# A nanobody at the proline loop of a DUF3303 protein

A proline in a surface loop, flanked by charged helices, marked this site on a DUF3303 domain-containing protein from Saprospirales.

Target: MPTYLIIEHFRAGKVRELYRRFDERGRMLPPGLHYLDSWINESVTTCYQLMESDSREALEEWMDHWKDLVDFEVVPVISSARAREKALGGAAKK

Starting nanobody: QVQLQESGGGLVQAGGSLRLSCAASGTILSINSAGWYRQAPGKEREFVATISSDGSTRYADSVKGRFTISRDNAKNTVYLQMNSLKPEDTAVYYCAVATEDRGRYGRSTDYWGQGTQVTVSS

Structure prediction before any mutation:
């Protein structure tokens, strides 16, 4: 299942509204989009969230629920072990 | 843990209607989001509709205007009203729910039903 690092930039003045919505509604993840873990910078302006999804449609549906409060960057990622394999050309090569 | 049971499938003539139900049991917690998916023979499973905890809905283009997803939170049940059915709607229909059964800060999980057959004859 593809993995994404989602970088959420909280819009100015919206962080309290974001946490109220979160408390009231949860993450509003559609089926097929999984939350793994997240970290917030100490000033509470940016969230770094690791997610898995088997469809880009599910990811976009989820972001639509939050786009009034958050500006998103979507970064496809792989594990360090997978990155090593890819960089070295797999088990039998390079 | 959550278990899902679909019902309401069957054989119907083109132009007809069916209403699918998906009853969730096990966990008392509210279902965060739910959806319907379908798989025709020889094809991959495809998205049909979703409904989120705030009541917002999303549909595949192929079903917009004909299908309506809804939920009854008191009954932990999700519905799919299917109108103006076409032979190309023939598939096994699966419901799925997204839950936060490990809390808001734990890994999220999906639960899937076993499917109900819908067959639309010309």
């Amino acid at each position: 299942m593809p993995t994404y690092l989602i970088i959420e930039h909280f819009r100015a003045g919206k962080v309290r509204e974001l946490y109220r919505r979160f408390d009231e509604r949860g993450r509003m993840l559609p089926p097929g989009l999984h939350y793994l873990d997240s970290w917030i910078n100490e000033s509470v302006t940016t969230c770094y969230q690791l997610m898995e999804s088997d469809s880009r449609e599910a990811l976009e549906e989820w972001m639509d629920h939050w786009k009034d409060l958050v500006d998103f960057e979507v970064v496809p990622v792989i594990s360090s072990a997978r990155a090593r394999e890819k960089a070295l050309g797999g088990a039998a090569k390079k | 843990q959550v278990q899902l049971q679909e019902s309401g499938g069957g054989l119907v003539q083109a132009g007809g209607s069916l209403r699918l139900s998906c009853a969730a049991s096990g966990t008392i917690l509210s279902i965060n989001s739910a959806g319907w998916y379908r798989q025709a023979p020889g094809k991959e499973r495809e998205f049909v509709a979703t409904i989120s905890s705030d009541g917002s809905t999303r549909y595949a283009d192929s079903v917009k205007g004909r299908f309506t997803i809804s939920r009854d939170n008191a009954k932990n049940t999700v519905y799919l009203q299917m109108n103006s059915l076409k032979p190309e709607d023939t598939a096994v229909y699966y419901c799925a729910v997204a839950t936060e059964d490990r809390g808001r800060y734990g890994r999220s999980t999906d639960y899937w039903g076993q499917g109900t057959q819908v067959t639309v004859s010309s």

All structures and binding outcomes came from computation, and none was measured at the bench. Numbering ran sequentially along each chain, following no antibody scheme. Each mutant carried swaps in the nanobody and was compared with the reference, the best design so far.

## CDR3 along the target loop

The first mutant was G106L/D110E. Gly106 grazed target Tyr35, while Asp110 lay against target Pro31 and hydrogen-bonded to His34 and the Gly32 backbone. The predicted interaction lost much of its strength. No reliable pose emerged, leaving the cause unclear.

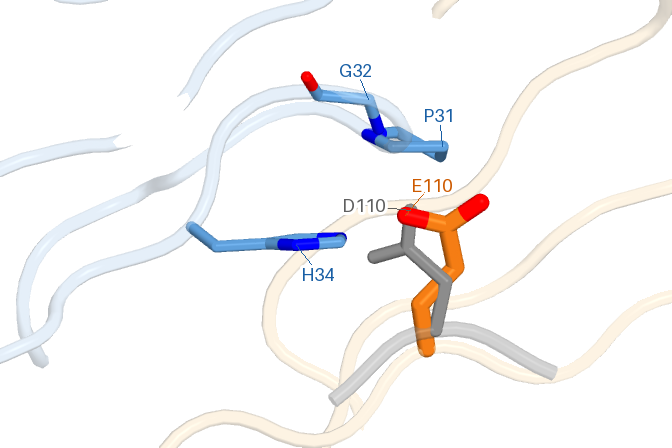
D110E overlaid on the reference pose by target Pro31, Gly32 and His34, with the old side chain gray, the new orange and the target blue. Dashes in these pictures mark polar contacts in a single prediction; the text goes by what most predictions agree on, which may be fewer bonds.

E100D/R104N/D110A changed Asp110 along with Glu100, which bonded to the backbone of target Arg27, and Arg104, which bonded to that of Phe22 and Asp23. The mutant was predicted to bind far worse and could not be placed confidently. Shorter side chains may have fallen short of these partners.

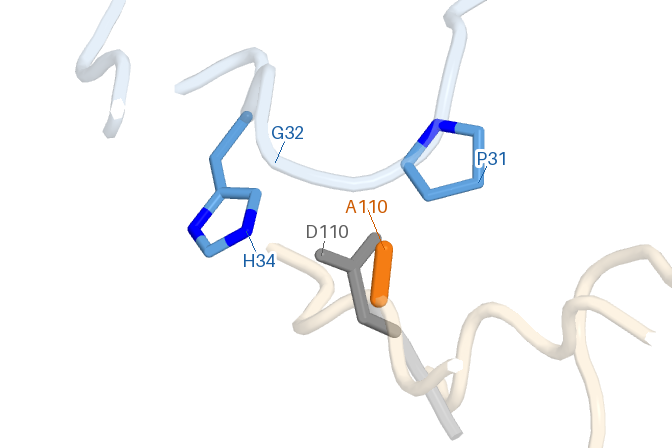
D110A near target Pro31, Gly32 and His34.

## Around the proline and its flanking helices

In A34T/D54T/A98W, Ala34 had brushed target Pro31, Ala98 had packed against it, and Asp54 had formed a salt bridge with target Arg25. The computed consequence was a large loss, with no settled pose. Lost charge pairing or crowding by tryptophan could explain it.

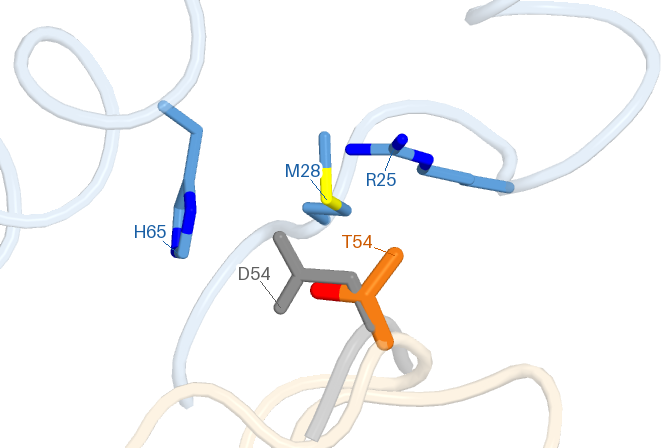
D54T overlaid on the reference pose by target Arg25, Met28 and His65.

S33D/S52A/R58N replaced Ser33, bonded to the target's Leu29 backbone, Ser52, bonded to its His65, and Arg58, resting on its Glu61. These swaps left a much weaker predicted binder of uncertain placement. Losing hydroxyls and shifting charge toward negative beside an acidic helix probably hurt.

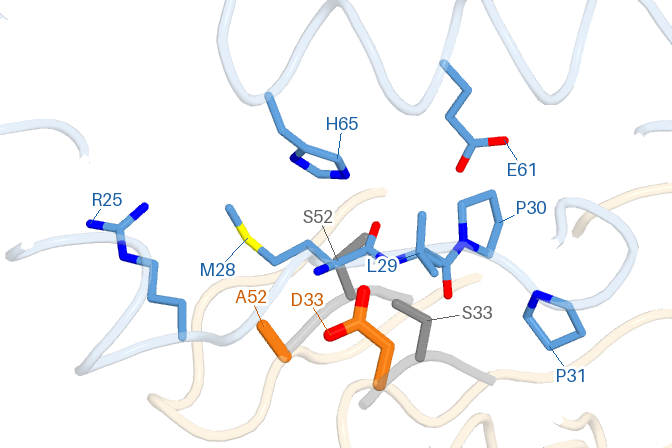
S33D and S52A near target Leu29, Glu61 and His65.

D101E/G106L altered CDR3 residues with little contact: Asp101 had no lasting partner, and Gly106 only skimmed target Tyr35. The modelled interaction weakened sharply and lacked a dependable pose. The old contacts did not explain this.

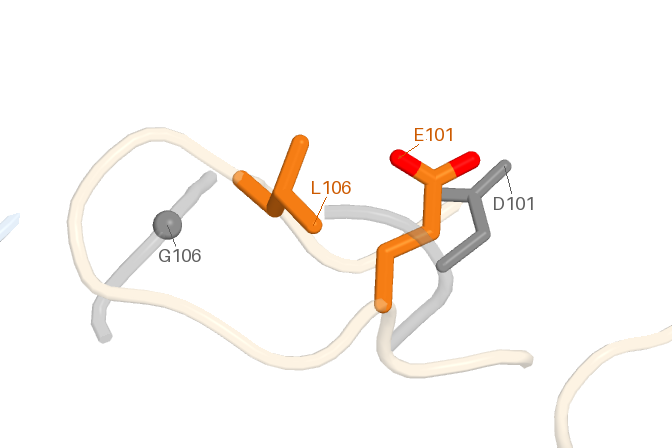
G106L and D101E, with no target residue close enough to draw.

G35D/E100D/D110P changed Gly35, at the edge of target Pro31, and the loop-bonding Glu100 and Asp110. This mutant was expected to bind far worse, and its position was unresolved. Proline could not supply the carboxylate's hydrogen bonds, and aspartate may have been buried unpaired.

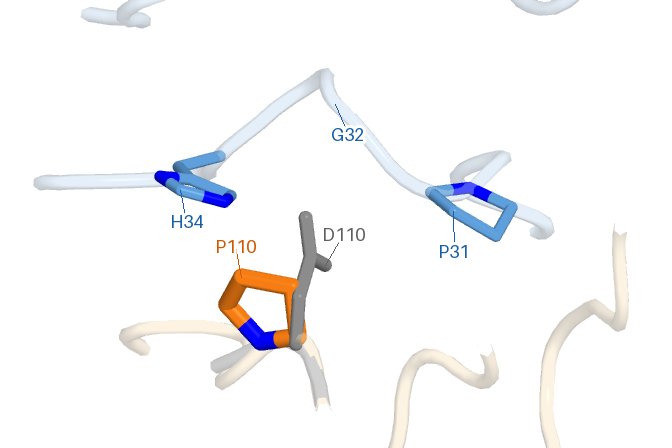
D110P overlaid on the reference pose by target Pro31, Gly32 and His34.

G35V/S56N/Y105R involved Gly35 again, Ser56, which grazed target His65, and Tyr105, which packed on target Phe22. Predicted complex formation suffered a large loss, without a trustworthy pose. Valine may have crowded the proline, or arginine replaced the aromatic packing poorly.

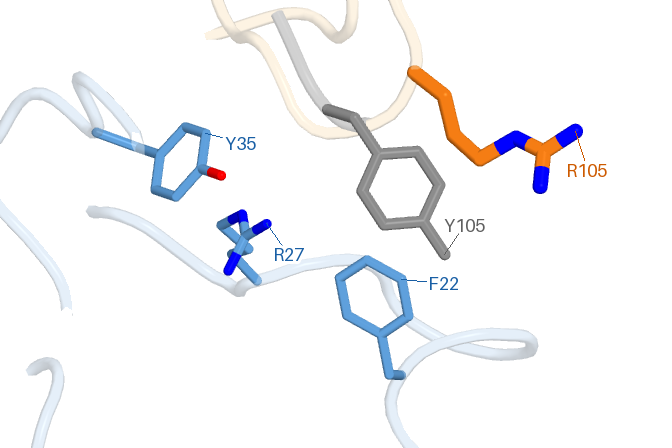
Y105R overlaid on the reference pose by target Phe22, Arg27 and Tyr35.

A98V/D101E/G106L combined the earlier pair with a swap at Ala98, on target Pro31. It gave a stronger predicted binder and became the reference. Val98 stayed on the proline, Leu106 packed on target Phe22 and Gly26, and Glu101 remained free. Binder Asn32 gained a bond to the target's Arg25 backbone, though binder Tyr37 lost its bond to Pro31. Since the pair had fared badly alone, A98V made the difference in this background, perhaps by filling space that alanine left empty and tryptophan overfilled.

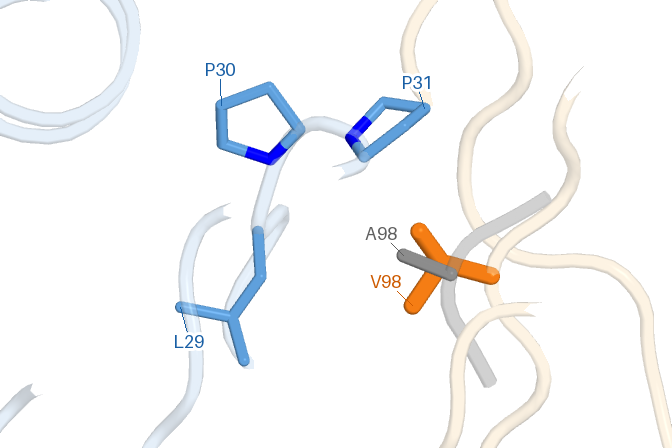
A98V beside target Leu29, Pro30 and Pro31.

## CDR2 and the edges of the loop

S53R/R58L replaced Ser53, bonded to the target's Arg25 backbone, and Arg58, now salt-bridged to target Asp64. The computed interaction lost considerable strength, and no convincing pose remained. Positive charge had moved from an acidic partner toward another arginine, a likely mismatch.

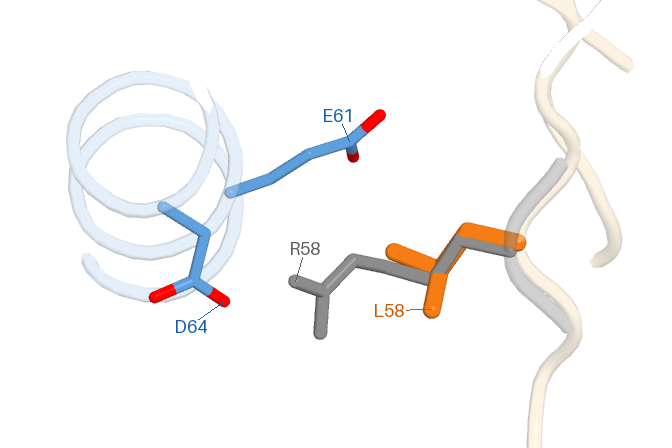
R58L overlaid on the reference pose by target Glu61 and Asp64.

S53I/T99I revisited Ser53 and changed Thr99, which had no regular contact. The mutant was predicted to bind better and was carried forward. Ile53 packed on target Arg25 and Met28, Ile99 found no partner, and binder Arg58 gained a salt bridge to target Glu57. Nonpolar packing may have outweighed the lost hydrogen bond, though neither swap was tested alone.

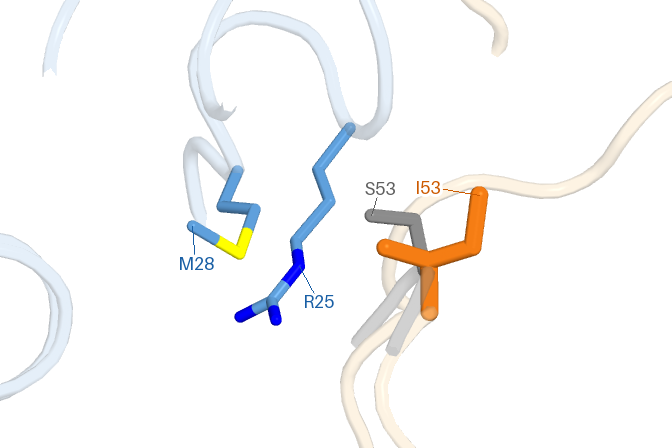
S53I beside target Arg25 and Met28.

S33D/L106Q changed Ser33, on the target's Leu29 backbone, and Leu106, on its Phe22 and Gly26. The modelled result was a large loss and no reliable placement. Aspartate cannot donate a side-chain hydrogen bond as serine can, and glutamine probably suited the aromatic patch less.

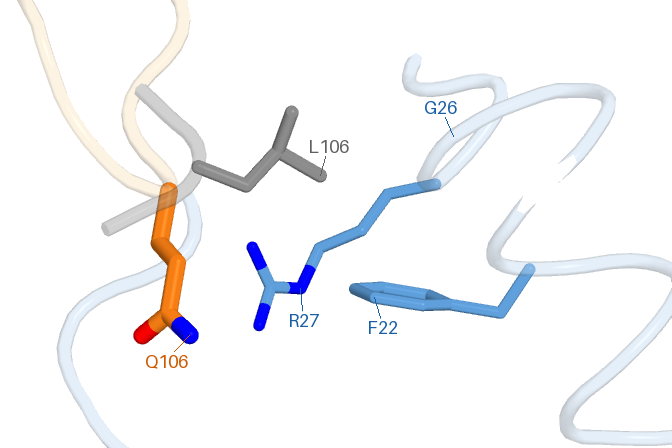
L106Q overlaid on the reference pose by target Phe22, Gly26 and Arg27.

G35E/L106F enlarged both Gly35, beside target Pro31, and Leu106, against target Phe22. The swaps left a far weaker predicted binder with no clear pose. Every mutant with a side chain at binder position 35 had fared badly, suggesting little room there.

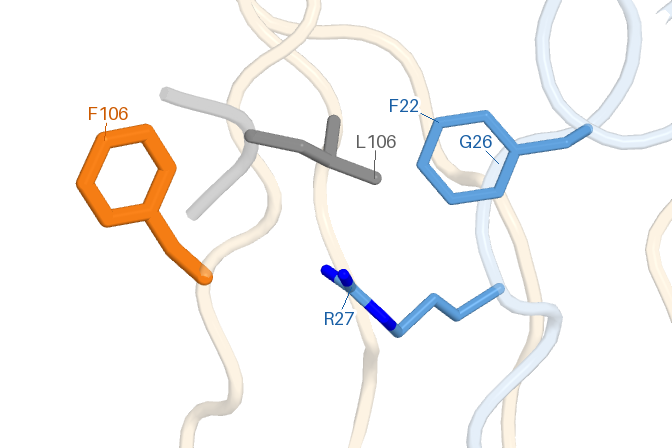
L106F overlaid on the reference pose by target Phe22, Gly26 and Arg27.

S33D/R102H altered Ser33 and Arg102, which by then bonded to the backbone of target Phe22 and Asp23. The predicted interaction weakened greatly, and the pose was uncertain. Histidine probably lacked the reach, although S33D, shared with other poor mutants, might have sufficed.

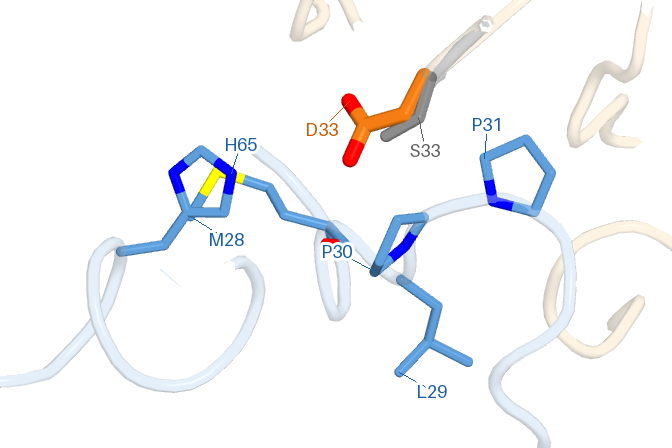
S33D overlaid on the reference pose by target Met28, Leu29, Pro30 and Pro31.

T109Y/D110E changed Thr109, without a steady partner, and Asp110, bonded to target Gly32 and His34. This mutant was expected to bind better and became the reference. Glu110 kept those bonds and packed on target Pro31, while Tyr109 stayed free. Binder Tyr37 regained its Pro31 bond and Leu106 bonded backbone to backbone with target Arg27, although contacts with target Glu57 lapsed. Glutamate's extra length may have helped, but only in context, given its poor showing in G106L/D110E.

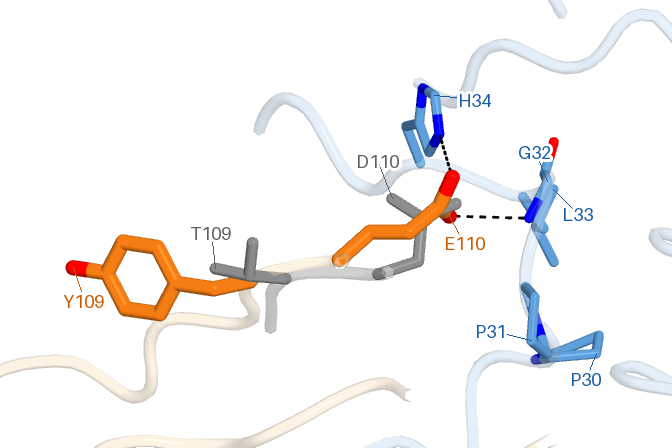
D110E and T109Y near target Pro31, Gly32 and His34.

## The helical side of the site

D54L/S56K replaced Asp54, paired with target Arg25, and Ser56, just touching target His65. The computed effect on complex formation was a large loss. Leu54 still packed on Arg25 and Lys56 bridged to target Asp64, but binder Ser52 lost its His65 bond. The new salt bridge apparently could not replace the old one and that bond.

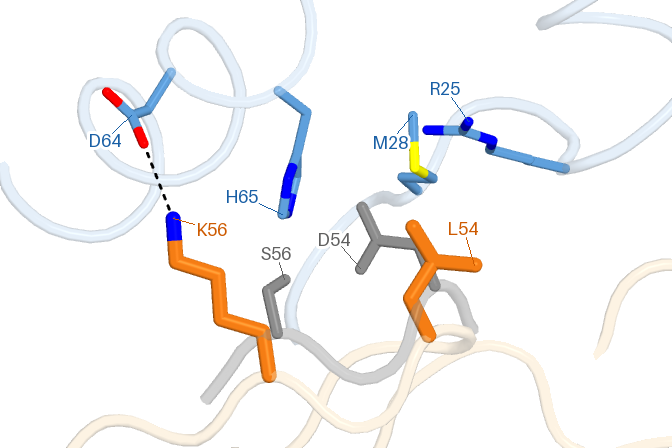
D54L and S56K near target Arg25, Met28, Asp64 and His65.

R58Y/E100Q changed Arg58, on target Glu61 and Asp64, and Glu100, on target Gly26 and Arg27. The swaps made a weaker predicted binder. Tyr58 hydrogen-bonded to Asp64, and Gln100 moved to the target's Arg25 backbone. Binder Asn32, Ser33 and Ser52 lost their earlier bonds, though Ser33 found target Glu61. Removing both charges may have shifted the fit.

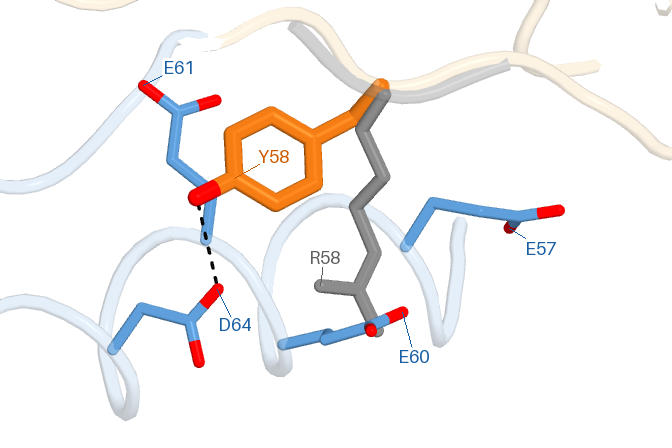
R58Y near target Glu57, Glu61 and Asp64, with the old binder overlaid on the new pose.

S33M/T50H replaced Ser33, on the target's Leu29 backbone, and Thr50, bonded to its Glu61. The modelled interaction kept about the same strength, and the reference stayed. Met33 packed along target Met28, Leu29 and Pro30, while His50 kept the Glu61 bond and reached Pro31. Added packing perhaps offset the lost serine bond.

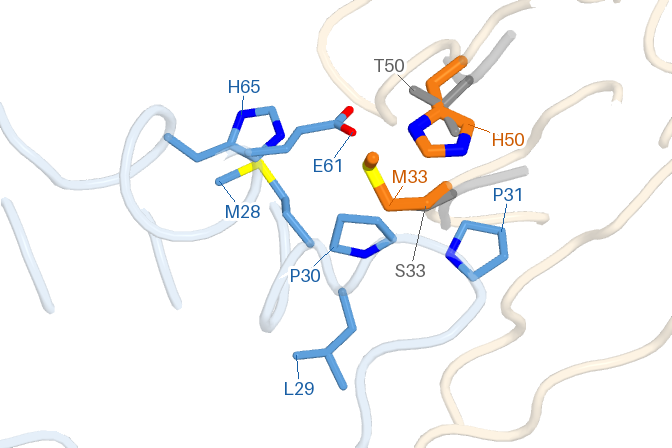
S33M and T50H near target Met28, Leu29, Pro30, Pro31 and Glu61.

## The whole interface

The best design carried S53I/A98V/T99I/D101E/G106L/T109Y/D110E and was predicted to bind far better than the start, in a confident pose.

Final nanobody: QVQLQESGGGLVQAGGSLRLSCAASGTILSINSAGWYRQAPGKEREFVATISIDGSTRYADSVKGRFTISRDNAKNTVYLQMNSLKPEDTAVYYCAVVIEERGRYLRSYEYWGQGTQVTVSS

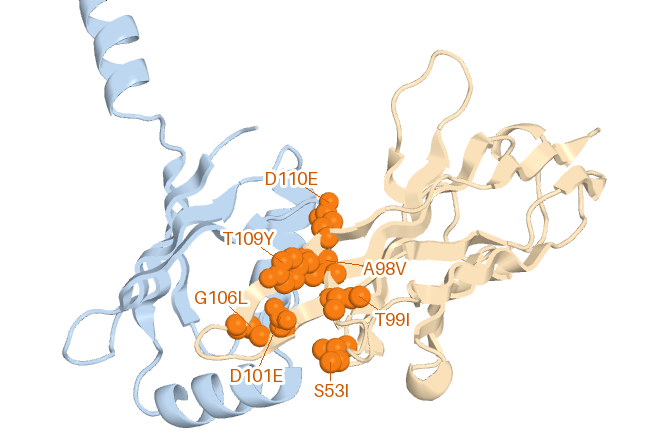
The final complex, with the target pale blue, the binder pale orange and the changed side chains as orange spheres.

The predictions favored close packing around target Pro31 by binder Tyr37, Ala96 and Val98, with Glu110 also bonding to target Gly32 and His34. Aliphatic side chains suited the nonpolar patches: binder Ile53 on target Arg25 and Met28, and binder Leu106 on target Phe22.

They also favored complementary charges, with binder Asp54 facing target Arg25 and binder Arg58 facing target Asp64. Binder Asn32, Glu100 and Arg102 bonded to the target backbone, Thr50 and Ser52 held target Glu61 and His65, and position 33 accepted serine or, alongside His50, methionine.

Mutants with aspartate at binder position 33, a side chain at 35, tryptophan at 98 or no charge at 54 or 58 were disfavored, although each carried other swaps that may have shared the blame.